# Mutating a minibinder against a bacterial ubiquinone methyltransferase

The target was the bacterial 3-demethylubiquinol 3-O-methyltransferase, also called 2-polyprenyl-6-hydroxyphenyl methylase.

Target sequence: MSNVDYDEVNKFAALASRWWDKNSEFKALHDINPLRLNYIKERCDNSLNGKNILDVGCGGGILSEAMASEGANVTGIDMAEAGLEVAKLHLLESGQKVNYQKIPVEELAKTHAGKFDVVTCLEMLEHVPDPNSIIQACATLVKPGGQVFLSTINRNTKSYLFAIVGAEYI

Starting binder sequence: MSKLNLDAIITKTEDPGLFMMDARFSADPSRPNAPSREAAIPGGVIRAKGTLNEIALLYEALLKQRDAYLAR

A model of the two together, with the target as the first chain:
């Protein structure tokens, strides 16, 4: 394979291993993930099967894959390329299907208004210069009768992610 | 060590241009629906209905209130 950059592949593979290690610096995200999944499911009549879901700020894909394992059609977006590469690599291990895309949510909202049953935007808004713009985009993207889930918790994991993936949102 | 979580659900209603928001503060990440008892910030669910702009401005105001609490 003449185009393989082994240094790049090894870098993201190591980050993916840490991201998806439940005992790593990402432990807090893993610990709260079942609670988040159940909370979202409860608001969707206890089933995500067949739901079109947008995970804004999807990072390494922890919530995105959990929702996909429940039968949802998940799109994950993030501006942090390192997180998205982690997420894409983990799909190879898990066998889940998630559509990951590097795009600002405001840009997606220009072409995908009303396309999603559920939009999640978790642990992101405290790090962006204009949270109002993000909230408006999320609300635009959801269908009539659909729901947007917002949350700001857990300082340690967000601080680490900010240091690793850079200031793509600040 | 002060901790204050802000969680919200925004529902796009069937009425064109109208949204509902349920928002809450909590101090315990393992119990996201618990009210805060450590600050002069209302417990329970803050429910509002309005236009997209009104809902987004309200959430931004709640986020600023959270940040002000954490700065104490």
């Amino acid at each position: 394979m003449s185009n393989v950059d082994y240094d790049e592949v090894n870098k993201f593979a190591a980050l993916a291993s840490r991201w998806w290690d439940k005992n790593s610096e990402f432990k807090a995200l893993h610990d709260i993930n079942p609670l988040r999944l159940n909370y979202i499911k409860e608001r969707c009549d206890n089933s995500l099967n067949g739901k079109n879901i947008l995970d804004v700020g999807c990072g390494g894909g922890i919530l995105s894959e959990a929702m996909a394992s429940e039968g949802a059609n998940v799109t994950g977006i993030d501006m942090a390329e390192a997180g998205l590469e982690v997420a894409k690599l983990h799909l190879l291990e898990s066998g889940q299907k998630v559509n990951y895309q590097k795009i600002p949510v405001e840009e997606l909202a220009k072409t995908h208004a009303g396309k999603f049953d559920v939009v999640t935007c978790l642990e992101m808004l405290e790090h962006v210069p204009d949270p109002n713009s993000i909230i408006q985009a999320c609300a635009t993207l959801v269908k009539p009768g659909g729901q947007v889930f917002l949350s700001t918790i857990n300082r340690n994991t967000k601080s680490y992610l900010f240091a690793i993936v850079g200031a793509e949102y600040i | 060590m002060s901790k204050l979580n802000l969680d919200a659900i925004i529902t796009k209603t069937e009425d064109p241009g109208l949204f509902m928001m349920d928002a809450r503060f909590s101090a315990d990440p393992s119990r996201p629906n618990a009210p805060s008892r450590e600050a002069a910030i209302p417990g329970g669910v803050i429910r509002a209905k309005g236009t997209l702009n009104e809902i987004a401005l309200l959430y931004e105001a709640l986020l600023k209130q959270r940040d002000a609490y954490l700065a104490r």

All structures and binding outcomes here came from computation, not measurement.

## T11G/E14V

The binder's Thr11 lay against the target's Gln147, and its Glu14 against the target's Pro144. With T11G/E14V, the predicted association seemed to deteriorate sharply. No reliable pose emerged, and the starting design remained the incumbent, the best so far. Glycine may have loosened the binder's first strand, but the two effects could not be separated.

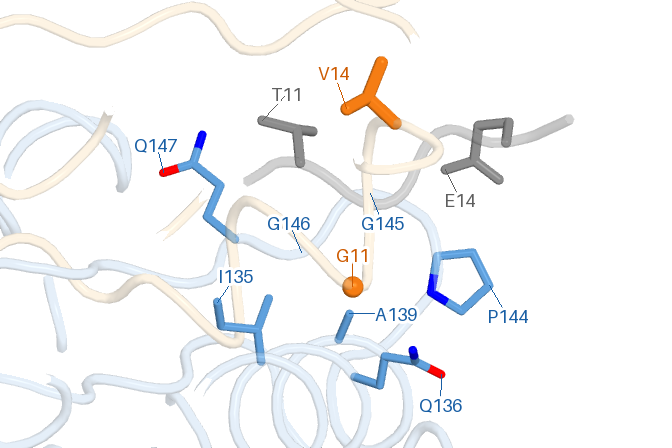
T11G/E14V laid onto the earlier pose near the target's Pro144 and Gln147, with old side chains gray, new ones orange and target residues blue. These views use one predicted model apiece and draw its polar contacts as dashes; the text counts only contacts that most of the models share.

## D7A/I9V

In that same strand, Asp7 hydrogen-bonded to the target's Ser151, while Ile9 touched the target's Tyr39, Arg43, Gln147 and Phe149. Where D7A/I9V was made, predicted affinity climbed steeply, and this variant became the incumbent. Val9 kept the same partners, and Ala7 gave up the hydrogen bond to rest against the target's Tyr39. Avoiding a partly buried charge may have helped, though neither mutation was tested alone.

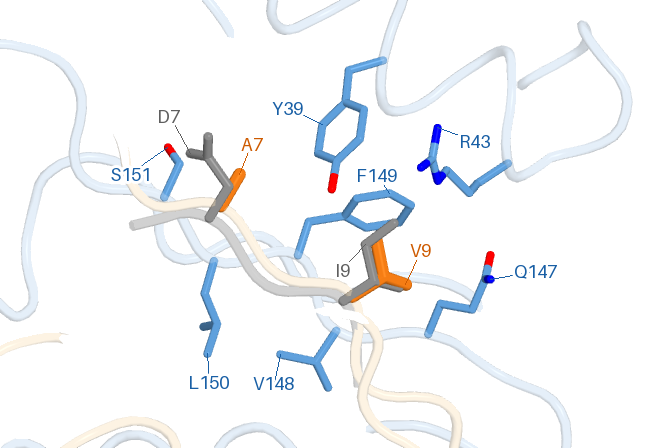
D7A/I9V beside the target's Tyr39, Arg43, Phe149 and Ser151.

## A8G

The binder's Ala8 paired with the target's Leu150 through the backbone. A8G improved predicted binding and was carried forward. Gly8 preserved the pairing, while the binder's Ile10 gained contact with the target's Leu150, and its Ser2 a hydrogen bond to the target's Asn154. Removing the methyl group probably let the strand settle more snugly.

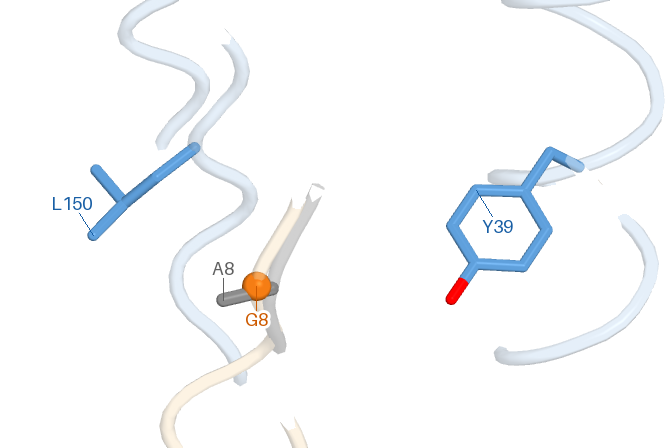
A8G beside the target's Tyr39 and Leu150.

## A7V/E60Q/L63Q

The binder's Ala7 now only grazed the target's Leu150 and Ser151. On the binder's helix, Glu60 touched the target's Pro131 near the like-charged Asp130, and Leu63 touched the target's Leu125 and Pro131. The modelled interaction of A7V/E60Q/L63Q lost much strength against the incumbent. Val7 reached the target's Tyr39 and Gln60 removed the charge conflict, but Gln63 exchanged its nonpolar contacts for a hydrogen bond to the target's Thr152. That lost packing was a plausible, unproven cause.

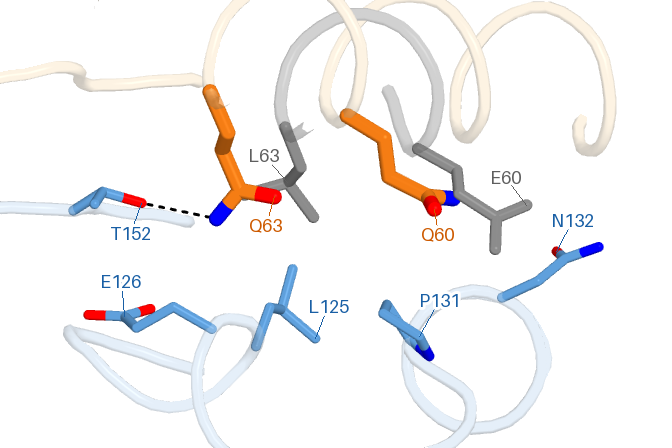
E60Q and L63Q near the target's Leu125, Pro131 and Thr152.

## K12E

The binder's Lys12 hydrogen-bonded to the target's backbone at Ala139, Thr140 and Val142, lay along Val142, Lys143 and Pro144, and paired with Gly145 and Gly146. With K12E, the computed association appeared to worsen greatly, leaving no dependable pose. Lysine can donate hydrogen bonds to carbonyl oxygens at a helix end, whereas glutamate would probably be repelled.

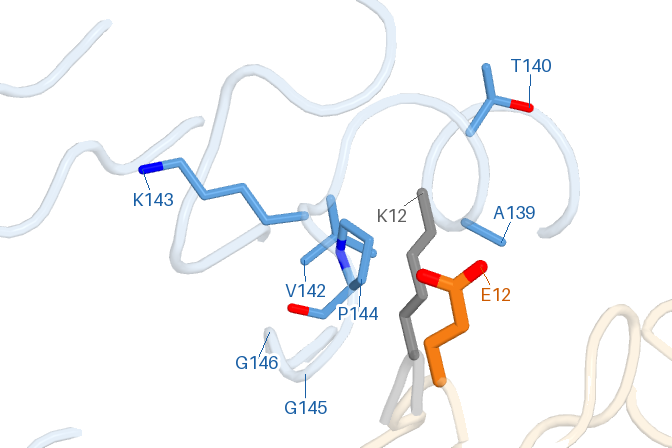
K12E beside the target's stretch from Ala139 to Gly146.

## N53S

Asn53, on the binder's helix, hydrogen-bonded to the target's Gln136. Where N53S was made, predicted affinity was preserved, and the incumbent stayed. The shorter serine scarcely reached that glutamine, suggesting that the bond had contributed little.

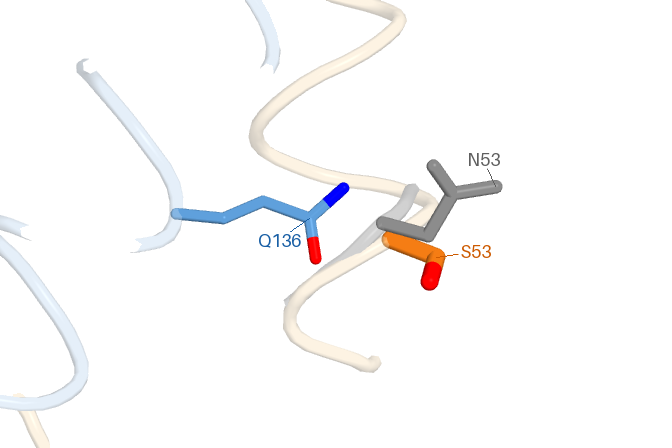
N53S opposite the target's Gln136.

## D67Y

Asp67, later in the binder's helix, had no lasting target contact. D67Y had essentially no effect on predicted binding and was not kept. Tyrosine found no steady partner either, as expected outside the interface.

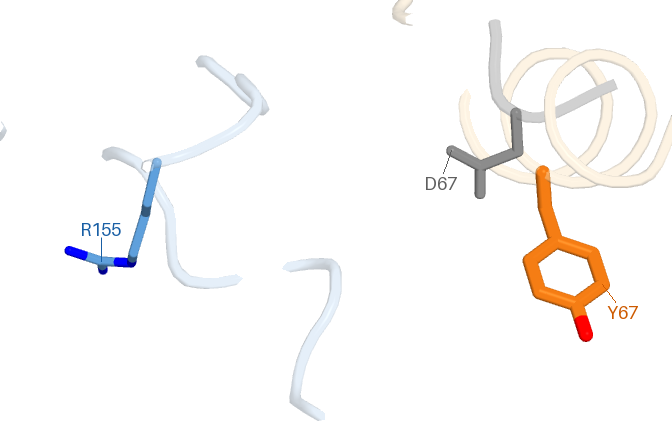
D67Y with the target's Arg155.

## K12R

The binder's Lys12, which engaged the target's backbone from Ala139 onward, became arginine. The modelled interaction of K12R kept the strength of the incumbent without displacing it. Arg12 lost the bond to the target's Ala139 but retained those to Thr140 and Val142. Another long, positive hydrogen-bond donor apparently served equally well.

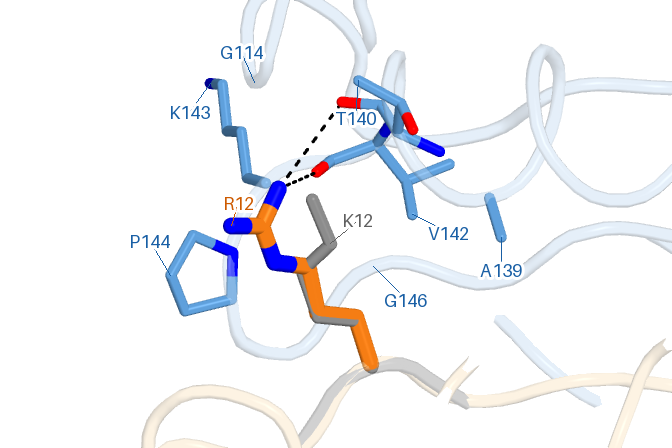
K12R near the target's Ala139, Thr140 and Val142.

## S30N/Y59R

Ser30, in a binder loop, brushed the target's Leu35, while the helical Tyr59 rested on the target's Leu125, Ile135 and Leu150. With S30N/Y59R, the predicted association seemed to deteriorate severely. No convincing pose remained. Placing a charge on that hydrophobic patch was the likelier cause, although S30N could have contributed.

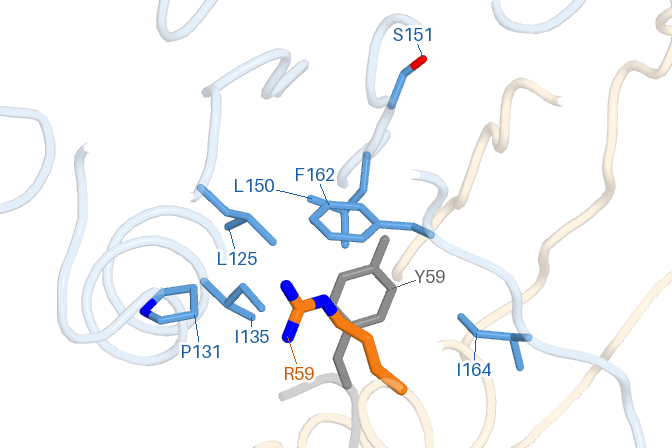
Y59R among the target's Leu125, Ile135 and Leu150.

## I10M/F19N

The binder's Ile10 paired with the target's Val148 backbone and touched Leu150; Phe19, on the binder's second strand, touched the target's Ala139. Where I10M/F19N was made, computed affinity fell steeply, and the pose became uncertain. Exchanging a strand-favoring isoleucine and an aromatic ring for flexible and polar side chains may have disturbed the interface or the binder's own fold.

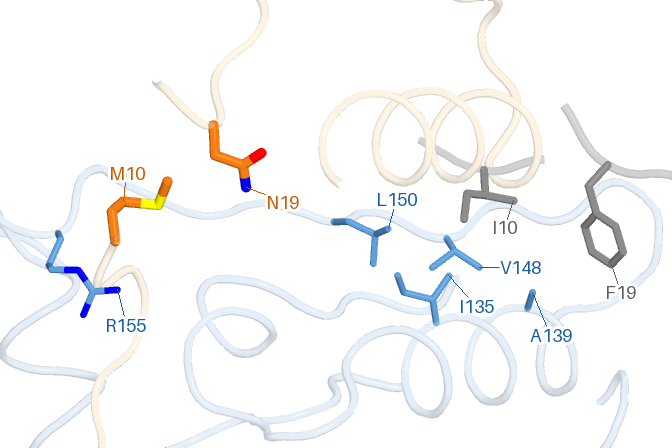
I10M/F19N laid onto the earlier pose near the target's Ala139, Val148 and Leu150.

## N33Y/N53E/D67R

The binder's loop residue Asn33 touched the target's Tyr39, Asn53 bonded to the target's Gln136, and Asp67 had no steady partner. N33Y/N53E/D67R improved predicted binding, and all three mutations entered the incumbent. Tyr33 lay against the target's Leu35, Arg36, Tyr39, Ser151 and Ile153 and hydrogen-bonded to Glu123. The binder's Ala7 and Gly8 also engaged the target's Tyr39. Glu53 and Arg67 made little or no contact, so the tyrosine was the likeliest contributor, though it was not isolated.

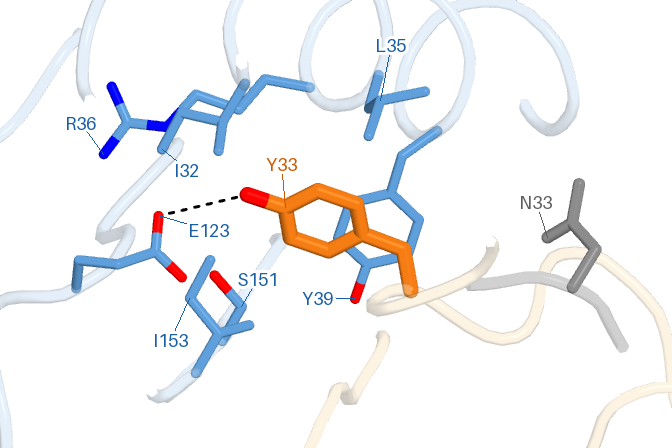
N33Y near the target's Leu35, Tyr39 and Glu123, with the old binder laid onto the new pose.

## K12T/F25L

The binder's Lys12 still reached the target's backbone at Ala139, Thr140 and Val142, while Phe25, on its second strand, had no stable target contact. The modelled interaction of K12T/F25L lost strength against the incumbent. Thr12 contacted only the target's Pro144 and Gly145, and Leu25 gained no partner. Threonine was probably too short to replace lysine, though F25L might have affected the fold.

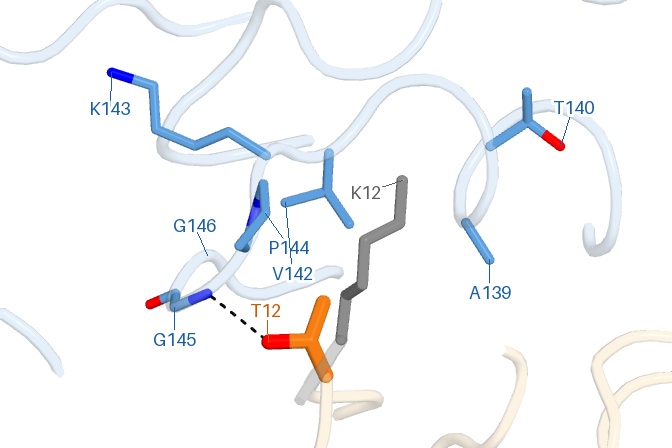
K12T beside the target's Val142, Pro144 and Gly145.

## V9I/L57K

The binder's Val9 touched the target's Tyr39, Arg43, Gln147 and Phe149, and its helical Leu57 skimmed the target's Asn132. With V9I/L57K, the predicted association seemed to hold, and the incumbent stayed. Both new residues kept the old partners. Position 9 apparently accepted either branched side chain, hinting that D7A had mattered more in the earlier gain.

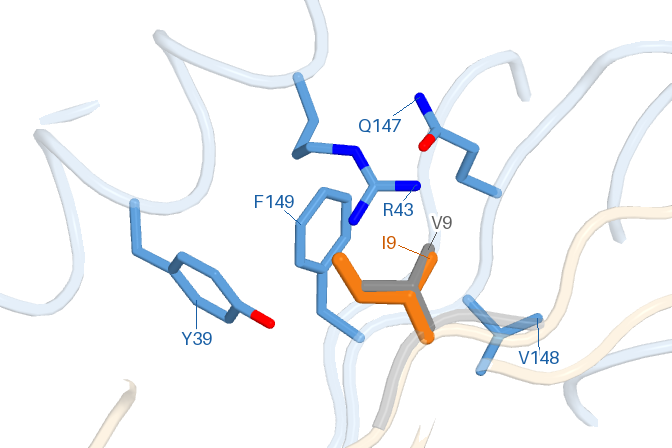
V9I against the target's Tyr39, Arg43, Gln147 and Phe149.

## K12R/P35S/Y69H

Besides Lys12 and its backbone partners, this variant altered the binder's Pro35, a loop residue grazing the target's Glu42, and Tyr69, a helix residue without steady target contact. Where K12R/P35S/Y69H was made, expected affinity was preserved, and nothing was carried forward. Arg12 still hydrogen-bonded to the target's Val142 backbone, while Ser35 and His69 remained peripheral, consistent with the earlier tolerance for arginine.

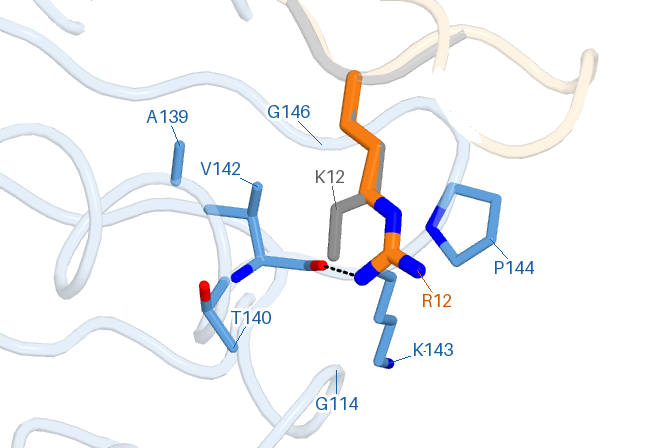
K12R near the target's Val142, Lys143 and Pro144.

## I10L/Y33D

The binder's Ile10 contacted the target's Val148 and Leu150, and its Tyr33 occupied the site between the target's Leu35, Tyr39 and Glu123. I10L/Y33D weakened predicted binding. Leu10 kept its backbone pairing and packing, but Asp33 held no lasting contact, and binder residues 7 and 8 lost the target's Tyr39. A short acid probably suited neither the nonpolar surfaces nor the nearby glutamate.

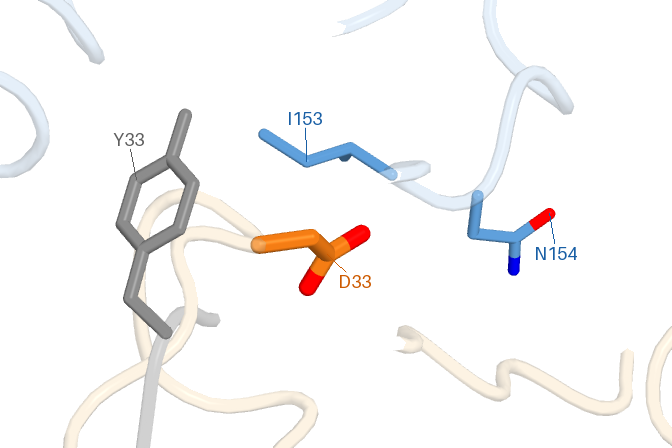
Y33D with the target's Ile153 and Asn154, the old binder laid onto the new pose.

## K3R/R72Q

At the binder's ends, Lys3 touched the target's Asn154 and Arg72 had no regular partner. The modelled interaction of K3R/R72Q matched the strength of the incumbent, which was retained. Arg3 made the same contact and Gln72 stayed free, so little changed at the interface.

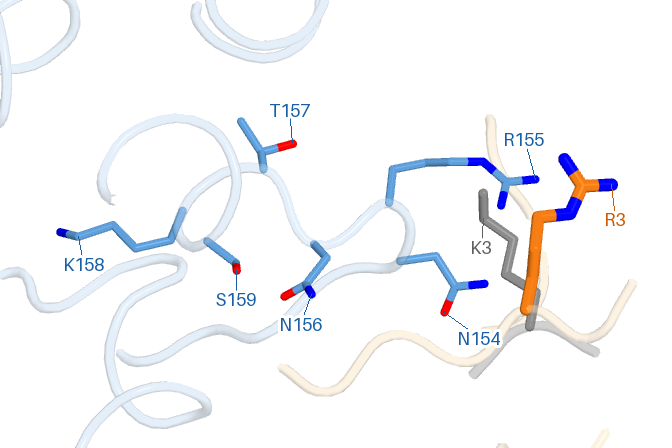
K3R beside the target's Asn154.

## G8I/P32H/Y33F

The binder's Gly8 hydrogen-bonded to the target's Tyr39 and Leu150, its loop residue Pro32 touched the target's Leu35 and Ile153, and its Tyr33 bonded to the target's Glu123. With G8I/P32H/Y33F, the predicted association seemed to deteriorate greatly, and the pose shifted. Ile8 pressed on the target's Leu150 but lost the Tyr39 bond, and His32 made no steady contact. Phe33 kept the target's Leu35, Arg36 and Tyr39 but lost Glu123, Ser151 and Ile153. Crowding at position 8 and a poorer loop fit could both have contributed.

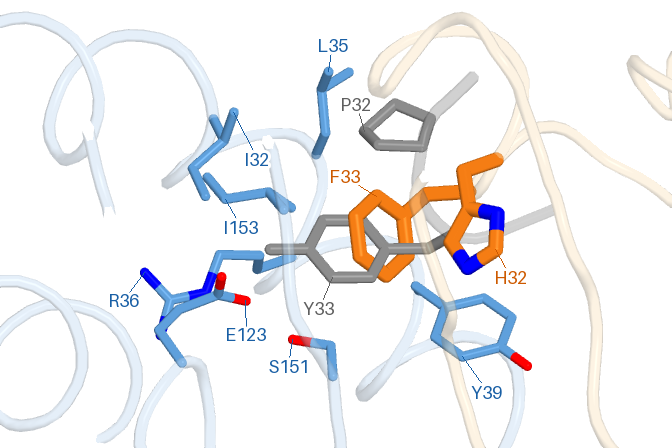
P32H and Y33F near the target's Leu35, Glu123 and Ile153.

## The resulting design

The best design carried D7A/A8G/I9V/N33Y/N53E/D67R and was predicted to bind far better than the starting binder.

Final sequence: MSKLNLAGVITKTEDPGLFMMDARFSADPSRPYAPSREAAIPGGVIRAKGTLEEIALLYEALLKQRRAYLAR

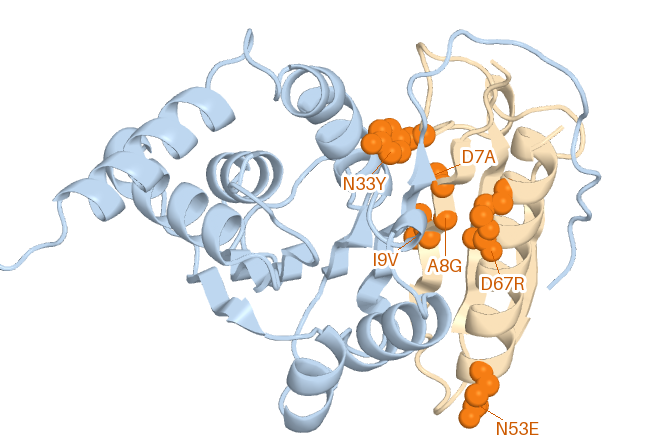
The final complex, with the target pale blue, the binder pale orange and side chains differing from the start as orange spheres.

## What the predictions favored

The predictions favored a binder strand paired with the target's backbone from Gly145 to Thr152. Along it, they preferred alanine at position 7, glycine at 8, and valine or isoleucine at 9 against the target's Tyr39 and Phe149, with a branched hydrophobic residue at 10. The clearest requirement was lysine or arginine at 12, reaching the target's backbone around Val142. Glutamate there was strongly disfavored, and threonine probably fell short.

Evidence from combined mutations also favored binder Tyr33, with its ring against the target's Leu35 and Tyr39 and its hydroxyl within reach of Glu123, and Pro32 beside it. Binder Tyr59, Leu63 and Phe19 covered nonpolar target surface at Leu125, Pro131, Ile135, Ala139 and Leu150. Binder positions 3, 35, 53, 57, 67, 69 and 72 tolerated the changes tried. The predictions argued for avoiding bulk at position 8, an acid at 33, and polar or charged replacements for those hydrophobic contacts.